# Design review: a minibinder against an Acutalibacter HEAT repeat domain-containing protein

Target sequence, possibly a single domain of the protein: MKGTVKMGKLEKIEKFATKGKVDKLLSFLHDPDRQVCLRAIEALGGFTSQIDVLGALAEMMDDGDVVQRKAAAESFASSEGSYAESVLMHRLEQETDAGVKEAMRESLASIKSHTK

Starting minibinder, 82 residues: MSKRIKKRKERFKEYQKKAEKIAEEVMRRYGDKAKKMSKEELRKALVEAAKELDPEFLNNPEFQFFVLGYYLDKFIKKLRSQ

Backbone model:
């Protein structure tokens, strides 16, 4: 049943997130199902200590639609360190959507509050 | 593993190797003084070494953020744990 398989992808994302299977989560970023892609973006927010995750989220900020770019910016909020801060500052200068810019500013403020 | 994921991982591996060479040059210039340098002083030292060792550095924001953000934080932690 195809509906069950679709529910299976979201369930797989939860299991991969629990198990820390970051490369599996990254593979869902290009899933044609928008809901699956967005859930993967959100789940990756728990793994922002890994450079591959920050790199993938940064690429989504470049290549994604408005909703995807906003979700990627929001997933940066838990990150720490100068890399995440620099990436967001750079992309904020280039972003044109007000909602995405707001998400970027909020995440940047969060990163600055965590980074010492 | 998708082509996009593989290409990014390869790019970051290359950045890591280059950052290590840049850090080696900083350590050559400052020796044990590096352990007491501020984050801003180390950032400047990494920039000067990177510019000399890799002409692409100034034209590659991704590499700049890798060196001056990601790698700098790890470099500082390593120096201050010694």
């Amino acid at each position: 049943m195809k509906g069950t398989v679709k529910m299976g992808k979201l369930e797989k994302i939860e299991k991969f997130a629990t198990k820390g299977k970051v490369d599996k989560l990254l593979s869902f970023l290009h899933d044609p199902d928008r809901q699956v892609c967005l859930r993967a973006i959100e789940a990756l927010g728990g793994f922002t200590s890994q450079i591959d995750v920050l790199g993938a989220l940064a690429e989504m900020m470049d290549d994604g639609d408005v909703v995807q770019r906003k979700a990627a910016a929001e997933s940066f909020a838990s990150s720490e360190g100068s890399y995440a801060e620099s990436v967001l500052m750079h992309r904020l200068e280039q972003e044109t959507d007000a909602g995405v810019k707001e998400a970027m500013r909020e995440s940047l403020a969060s990163i600055k509050s965590h980074t010492k | 593993m998708s082509k996009r994921i593989k290409k990014r991982k390869e790019r970051f591996k290359e950045y890591q190797k280059k950052a290590e060479k840049i850090a080696e040059e900083v350590m050559r210039r400052y020796g044990d003084k590096a352990k007491k340098m501020s984050k801003e002083e180390l950032r400047k030292a990494l920039v000067e070494a990177a510019k000399e060792l890799d002409p692409e550095f100034l034209n590659n924001p991704e590499f700049q953020f890798f060196v001056l953000g990601y790698y700098l934080d790890k470099f500082i932690k390593k120096l201050r744990s010694q």

All structures and outcomes here are computed, so the verdict on each variant reflects a prediction and not a measured affinity.

## The site

The binder meets a largely helical surface, mainly through its helices 1 and 4. Helix 1 supplies positive charge: R4, R8, K9 and R11 form salt bridges across an acidic patch made of target D23, D52, E59 and D63. Helix 4 supplies aromatic rings, with F65 resting against target Y83, S86, V87 and H90. The two helices converge on target I51, which touches binder F12, F66 and Y70.

Each variant is made from, and compared with, the baseline, meaning the best design up to that point.

## Helices 1 and 4 and the supporting scaffold

R8D+F66I+L68I is computed to be strongly unfavorable. In the baseline, binder R8 pairs with target E59 and hydrogen-bonds to the backbone of target D52, while binder F66 lies against target I51 and binder L68 grazes target S82. The variant has no reliable bound model. Repulsion between the new aspartate and the acidic patch is plausible, but the three edits cannot be separated.

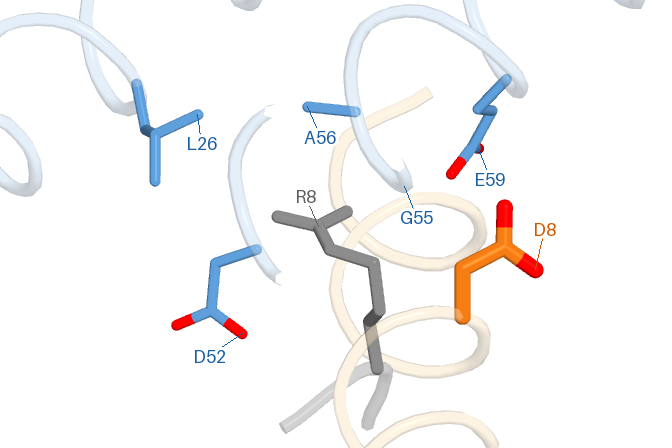
R8D, with the old side chain in gray, the new one in orange, and target L26, D52, G55, A56 and E59 in blue. Only one of the repeated predictions is pictured each time, with dashes for its possible hydrogen bonds; the discussion ignores those that don't recur across predictions.

A50G, in helix 3, is computed to be favorable and enters the baseline. Neither alanine nor glycine keeps a contact with the target here, so the contacts do not explain the gain.

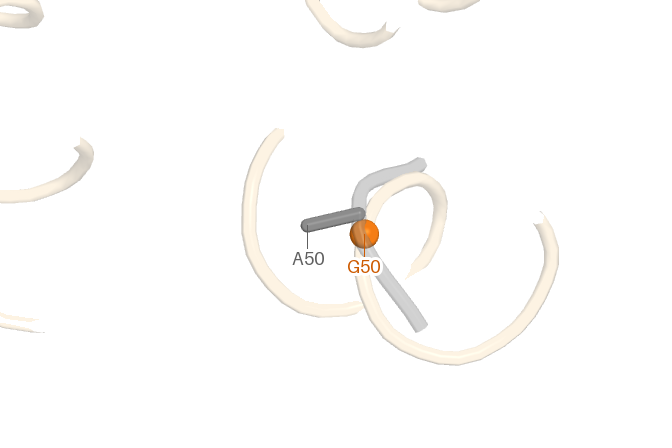
A50G, with no target residue near enough to draw.

For F12L+K39E+F63L the computed result is favorable, and all three edits are carried forward. At binder position 12, leucine keeps the contact with target I51 and touches target D52 in place of G55. K39E gives up a hydrogen bond to target S82, and binder position 63 has no lasting target contact before or after. Elsewhere, binder E62 gains a salt bridge with target R91. That pairing may contribute, though no single edit can take the credit.

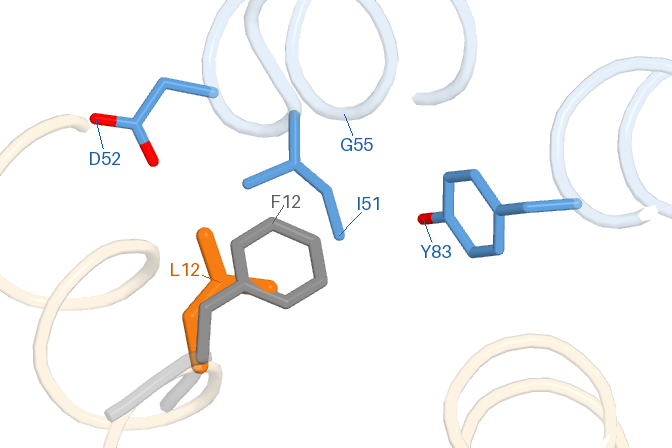
F12L beside target I51, D52, G55 and Y83.

## The aromatic face of helix 4

F66E is computed to be highly unfavorable. The baseline phenylalanine sits against target I51, whereas the glutamate variant cannot be placed with confidence. A likely reason is that a carboxylate is costly to pull out of water beside a nonpolar side chain that offers it no partner.

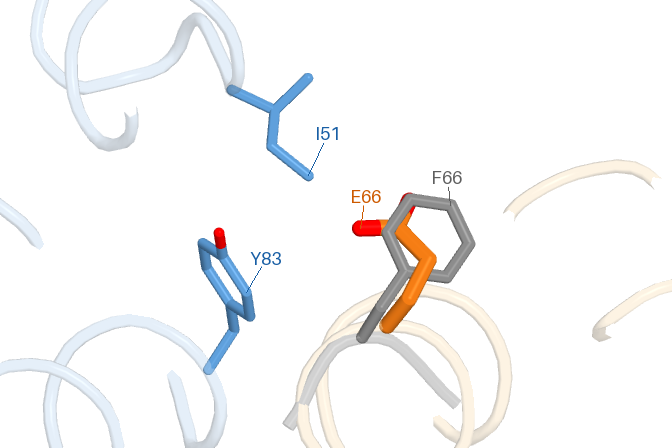
F66E, overlaid on the baseline pose, near target I51 and Y83.

R8I+E39Y+F65S is computed to be unfavorable by a wide margin, and its bound arrangement is uncertain. It removes both the arginine that pairs with target E59 and the ring that covers target Y83, S86, V87 and H90. Binder E39 has no stable contact to lose. Any of the edits could contribute, and this variant says little about isoleucine at position 8 alone.

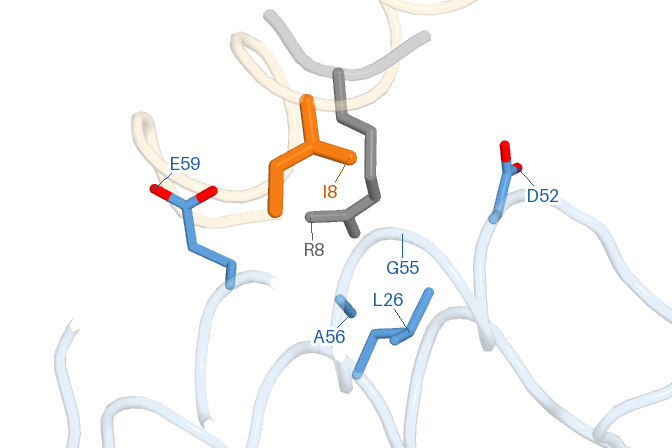
R8I among target L26, D52, G55, A56 and E59.

On its own, F65H is computed to be strongly unfavorable. No dependable complex emerges to replace the phenylalanine's fit against target Y83, S86, V87 and H90. Histidine is also a flat ring, but smaller and more polar, which suggests that this patch depends on the shape and nonpolar surface of phenylalanine.

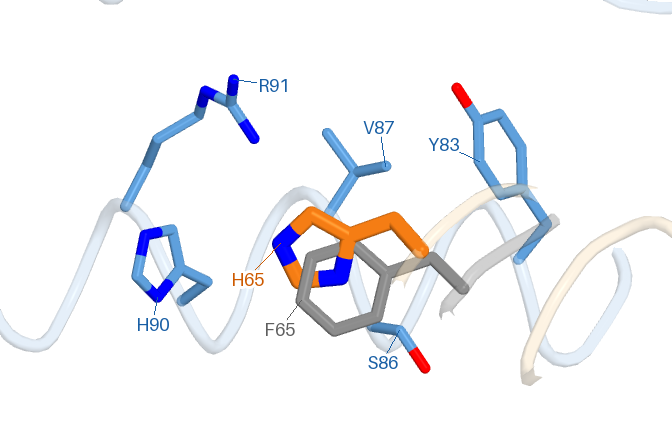
F65H with target Y83, S86, V87, H90 and R91.

## Charged positions around the interface

The computed effect of E62N is sharply unfavorable. Binder E62 forms a salt bridge with target R91, which the shorter, neutral asparagine only brushes. Since this is the sole edit, it supports the inference that the charge pair helps hold helix 4 in place.

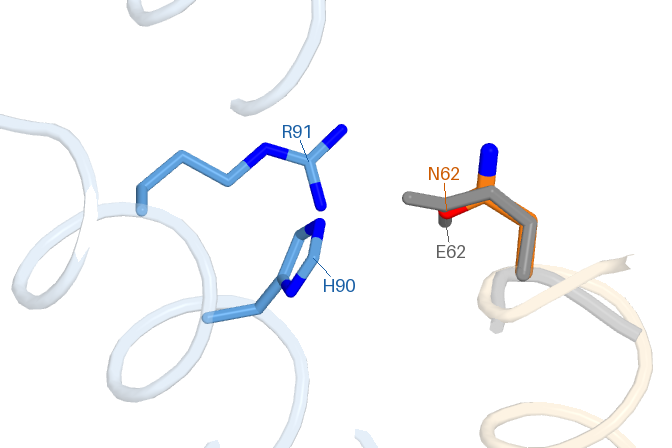
E62N next to target H90 and R91.

R43E, a charge reversal in helix 3, is computed to be very unfavorable. Neither side chain makes a persistent target contact, leaving the loss without a direct explanation. Longer-range electrostatics or an effect on the binder's own fold are possibilities.

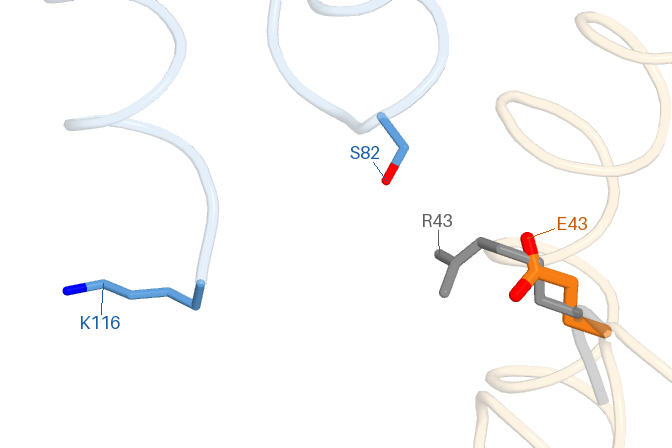
R43E with target S82 and K116.

With K9E, the computed outcome is heavily unfavorable. Binder K9 forms salt bridges with both target D23 and D52, and the variant yields no trustworthy pose. Glutamate presumably turns attraction to those carboxylates into repulsion.

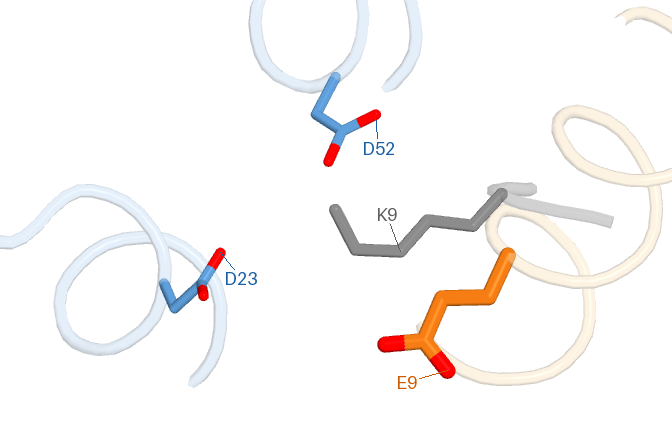
K9E facing target D23 and D52.

R4E is computed to be roughly neutral, and the baseline keeps its arginine. Binder R4 both hydrogen-bonds to target H30 and leans against it; glutamate loses the bond but retains the packing. The bond therefore seems dispensable, and charge appears to matter much less here than at binder position 9.

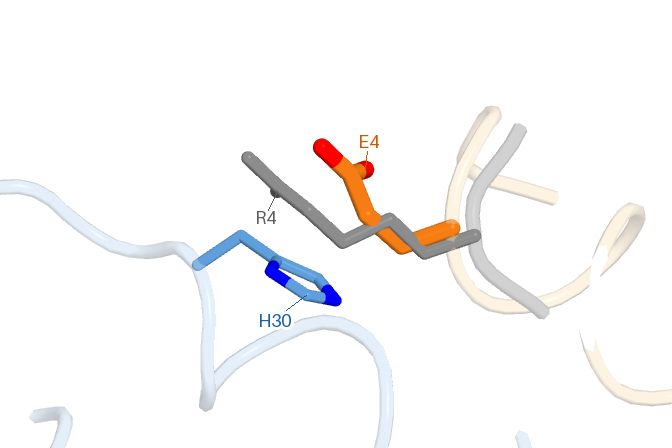
R4E beside target H30.

## Helix 1 over target G55

R8F is computed to be strongly unfavorable. The baseline arginine runs across target G55, A56 and E59, making its salt bridge with E59 and its hydrogen bond to the D52 backbone. With phenylalanine, the binder's placement is unresolved. The ring offers neither polar interaction and may be too broad for a spot so near the target's backbone.

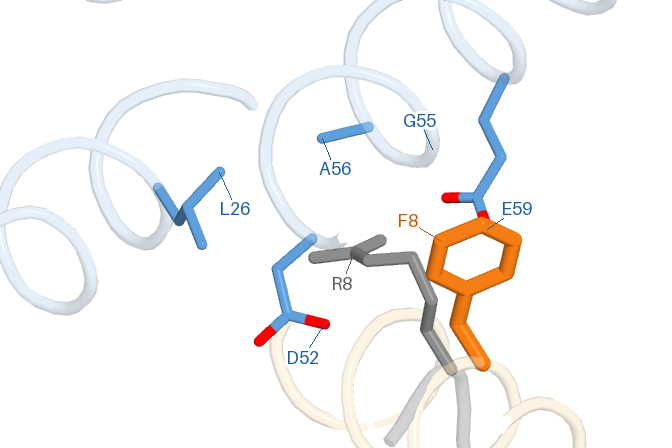
R8F, overlaid on the baseline pose, with target D52, G55, A56 and E59.

For R8W, too, the computed change is markedly unfavorable. The same arginine is removed, and no credible bound model results. Taken with phenylalanine, this suggests that rigid bulk fits poorly where a slender, flexible chain can bend along the surface.

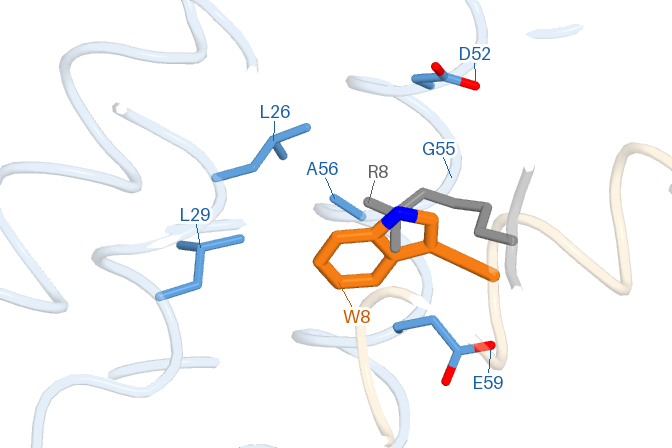
R8W among target L26, L29, D52, G55, A56 and E59.

## The surface around target S82 and Y83

E39L is computed to be unfavorable. Neither residue engages the target steadily, so direct contacts give no reason for the decline. This helix 3 position may simply suit a charged side chain better than a greasy one.

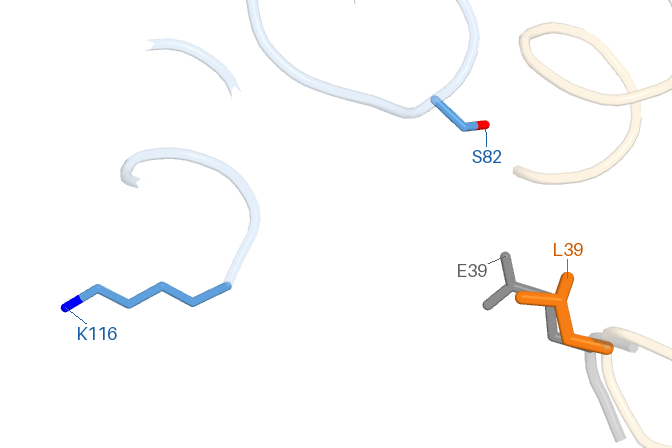
E39L with target S82 and K116.

G69F, in helix 4, is computed to be severely unfavorable. Binder G69 only skims target S82 and Y83, and the variant has no well-defined position on the target. The light contact may reflect a close approach that leaves no room for a ring.

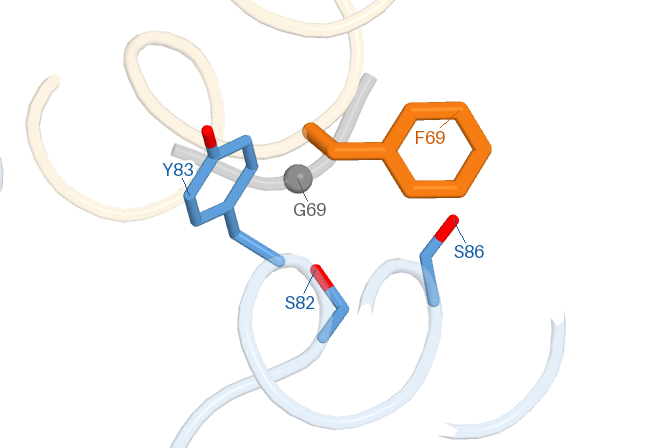
G69F near target S82, Y83 and S86.

G69M likewise gives a very unfavorable computed result. Methionine is more flexible than phenylalanine, yet placing it by target S82 and Y83 also leaves the complex uncertain. Crowding would account for both variants, although small replacements such as alanine are untested.

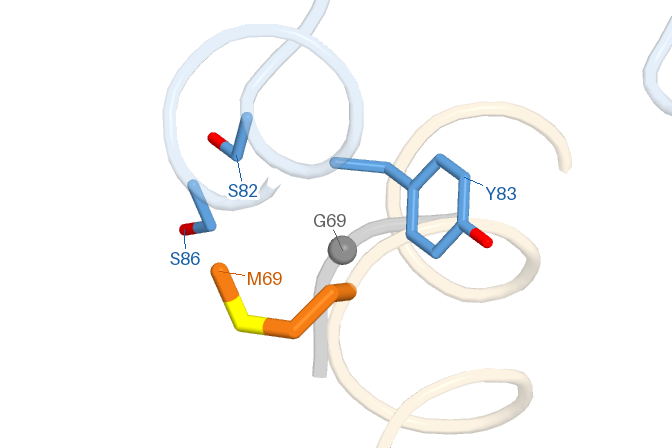
G69M near target S82, Y83 and S86.

Together, E39R+F65W+Y70F are computed to be highly unfavorable, with no reliable pose to inspect. F65W enlarges the ring that fits against target Y83, S86, V87 and H90. Y70F strips the hydroxyl from a ring that touches target I51 and Y83, and E39R reverses a charge that has no regular target partner. The responsible edit is unknown, but keeping both rings aromatic is not enough in this combination.

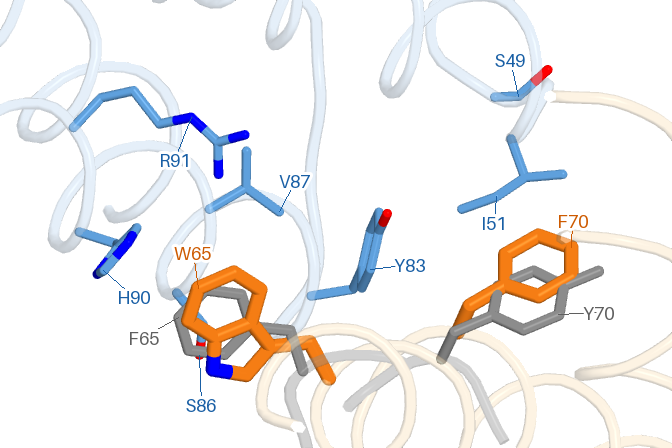
F65W+Y70F with target I51, Y83, S86, V87 and H90.

## Helix 1 along target G55 and E59

R8V is computed to be favorable and joins the baseline. Valine still packs against target G55 and E59, while giving up arginine's salt bridge, backbone hydrogen bond and contact with target A56. Other contacts shift as well: binder S2 gains a hydrogen bond to target H30, and binder I5 settles against target H30 and A56. Meanwhile, binder L12 loses touch with target D52, and binder F66 with target I51.

One reading is that a compact side chain lets helix 1 reseat in a way that phenylalanine and tryptophan do not. Arginine's polar contacts are evidently not required in the model. The similar isoleucine appears only alongside E39Y and F65S, which may account for that variant's loss.

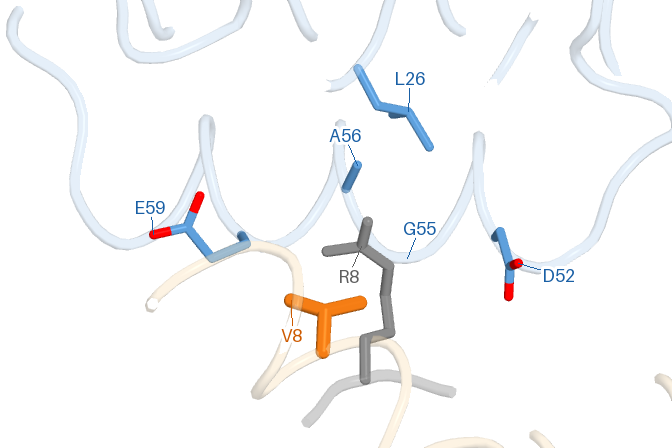
R8V among target L26, D52, G55, A56 and E59.

## The whole interface

The best design overall carries R8V+F12L+K39E+A50G+F63L. It is computed to be far more favorable than the start, and its interface is predicted with confidence.

Final sequence: MSKRIKKVKERLKEYQKKAEKIAEEVMRRYGDKAKKMSEEELRKALVEAGKELDPEFLNNPELQFFVLGYYLDKFIKKLRSQ

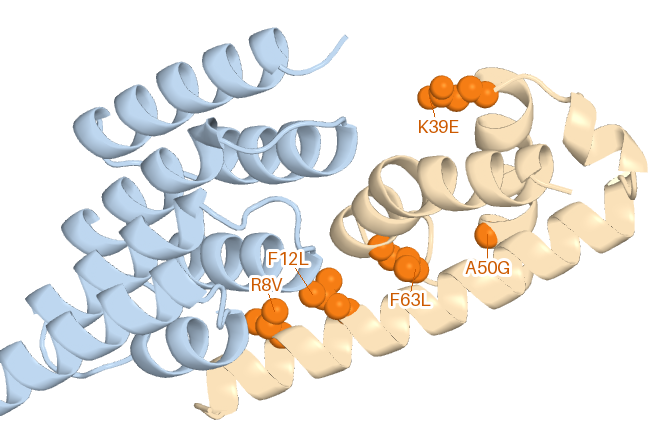
The final complex, with the target in pale blue, the binder in pale orange, and side chains that differ from the start as orange spheres.

On helix 1, the predictions favor a positive charge at position 9, where lysine bridges target D23 and D52, and a compact nonpolar valine at position 8 over target G55 and E59. Binder S2, R4 and I5 gather around target H30. Binder R4 also pairs with target E59 in the final design, so its earlier tolerance of glutamate may no longer hold.

On helix 4, they favor phenylalanine at position 65 against target Y83, S86, V87 and H90, and glutamate at position 62 to reach target R91. Target I51 is covered by the nonpolar surfaces of binder L12 and Y70, the latter also meeting target Y83. Binder G69 is best left small. In helix 3, E39, R43 and G50 are preferred over the single replacements compared with them, for reasons the contacts do not reveal.

The predictions argue against acidic residues at binder positions 9, 43 and 66, aromatic bulk at 8, large side chains at 69, histidine at 65, asparagine at 62 and leucine at 39.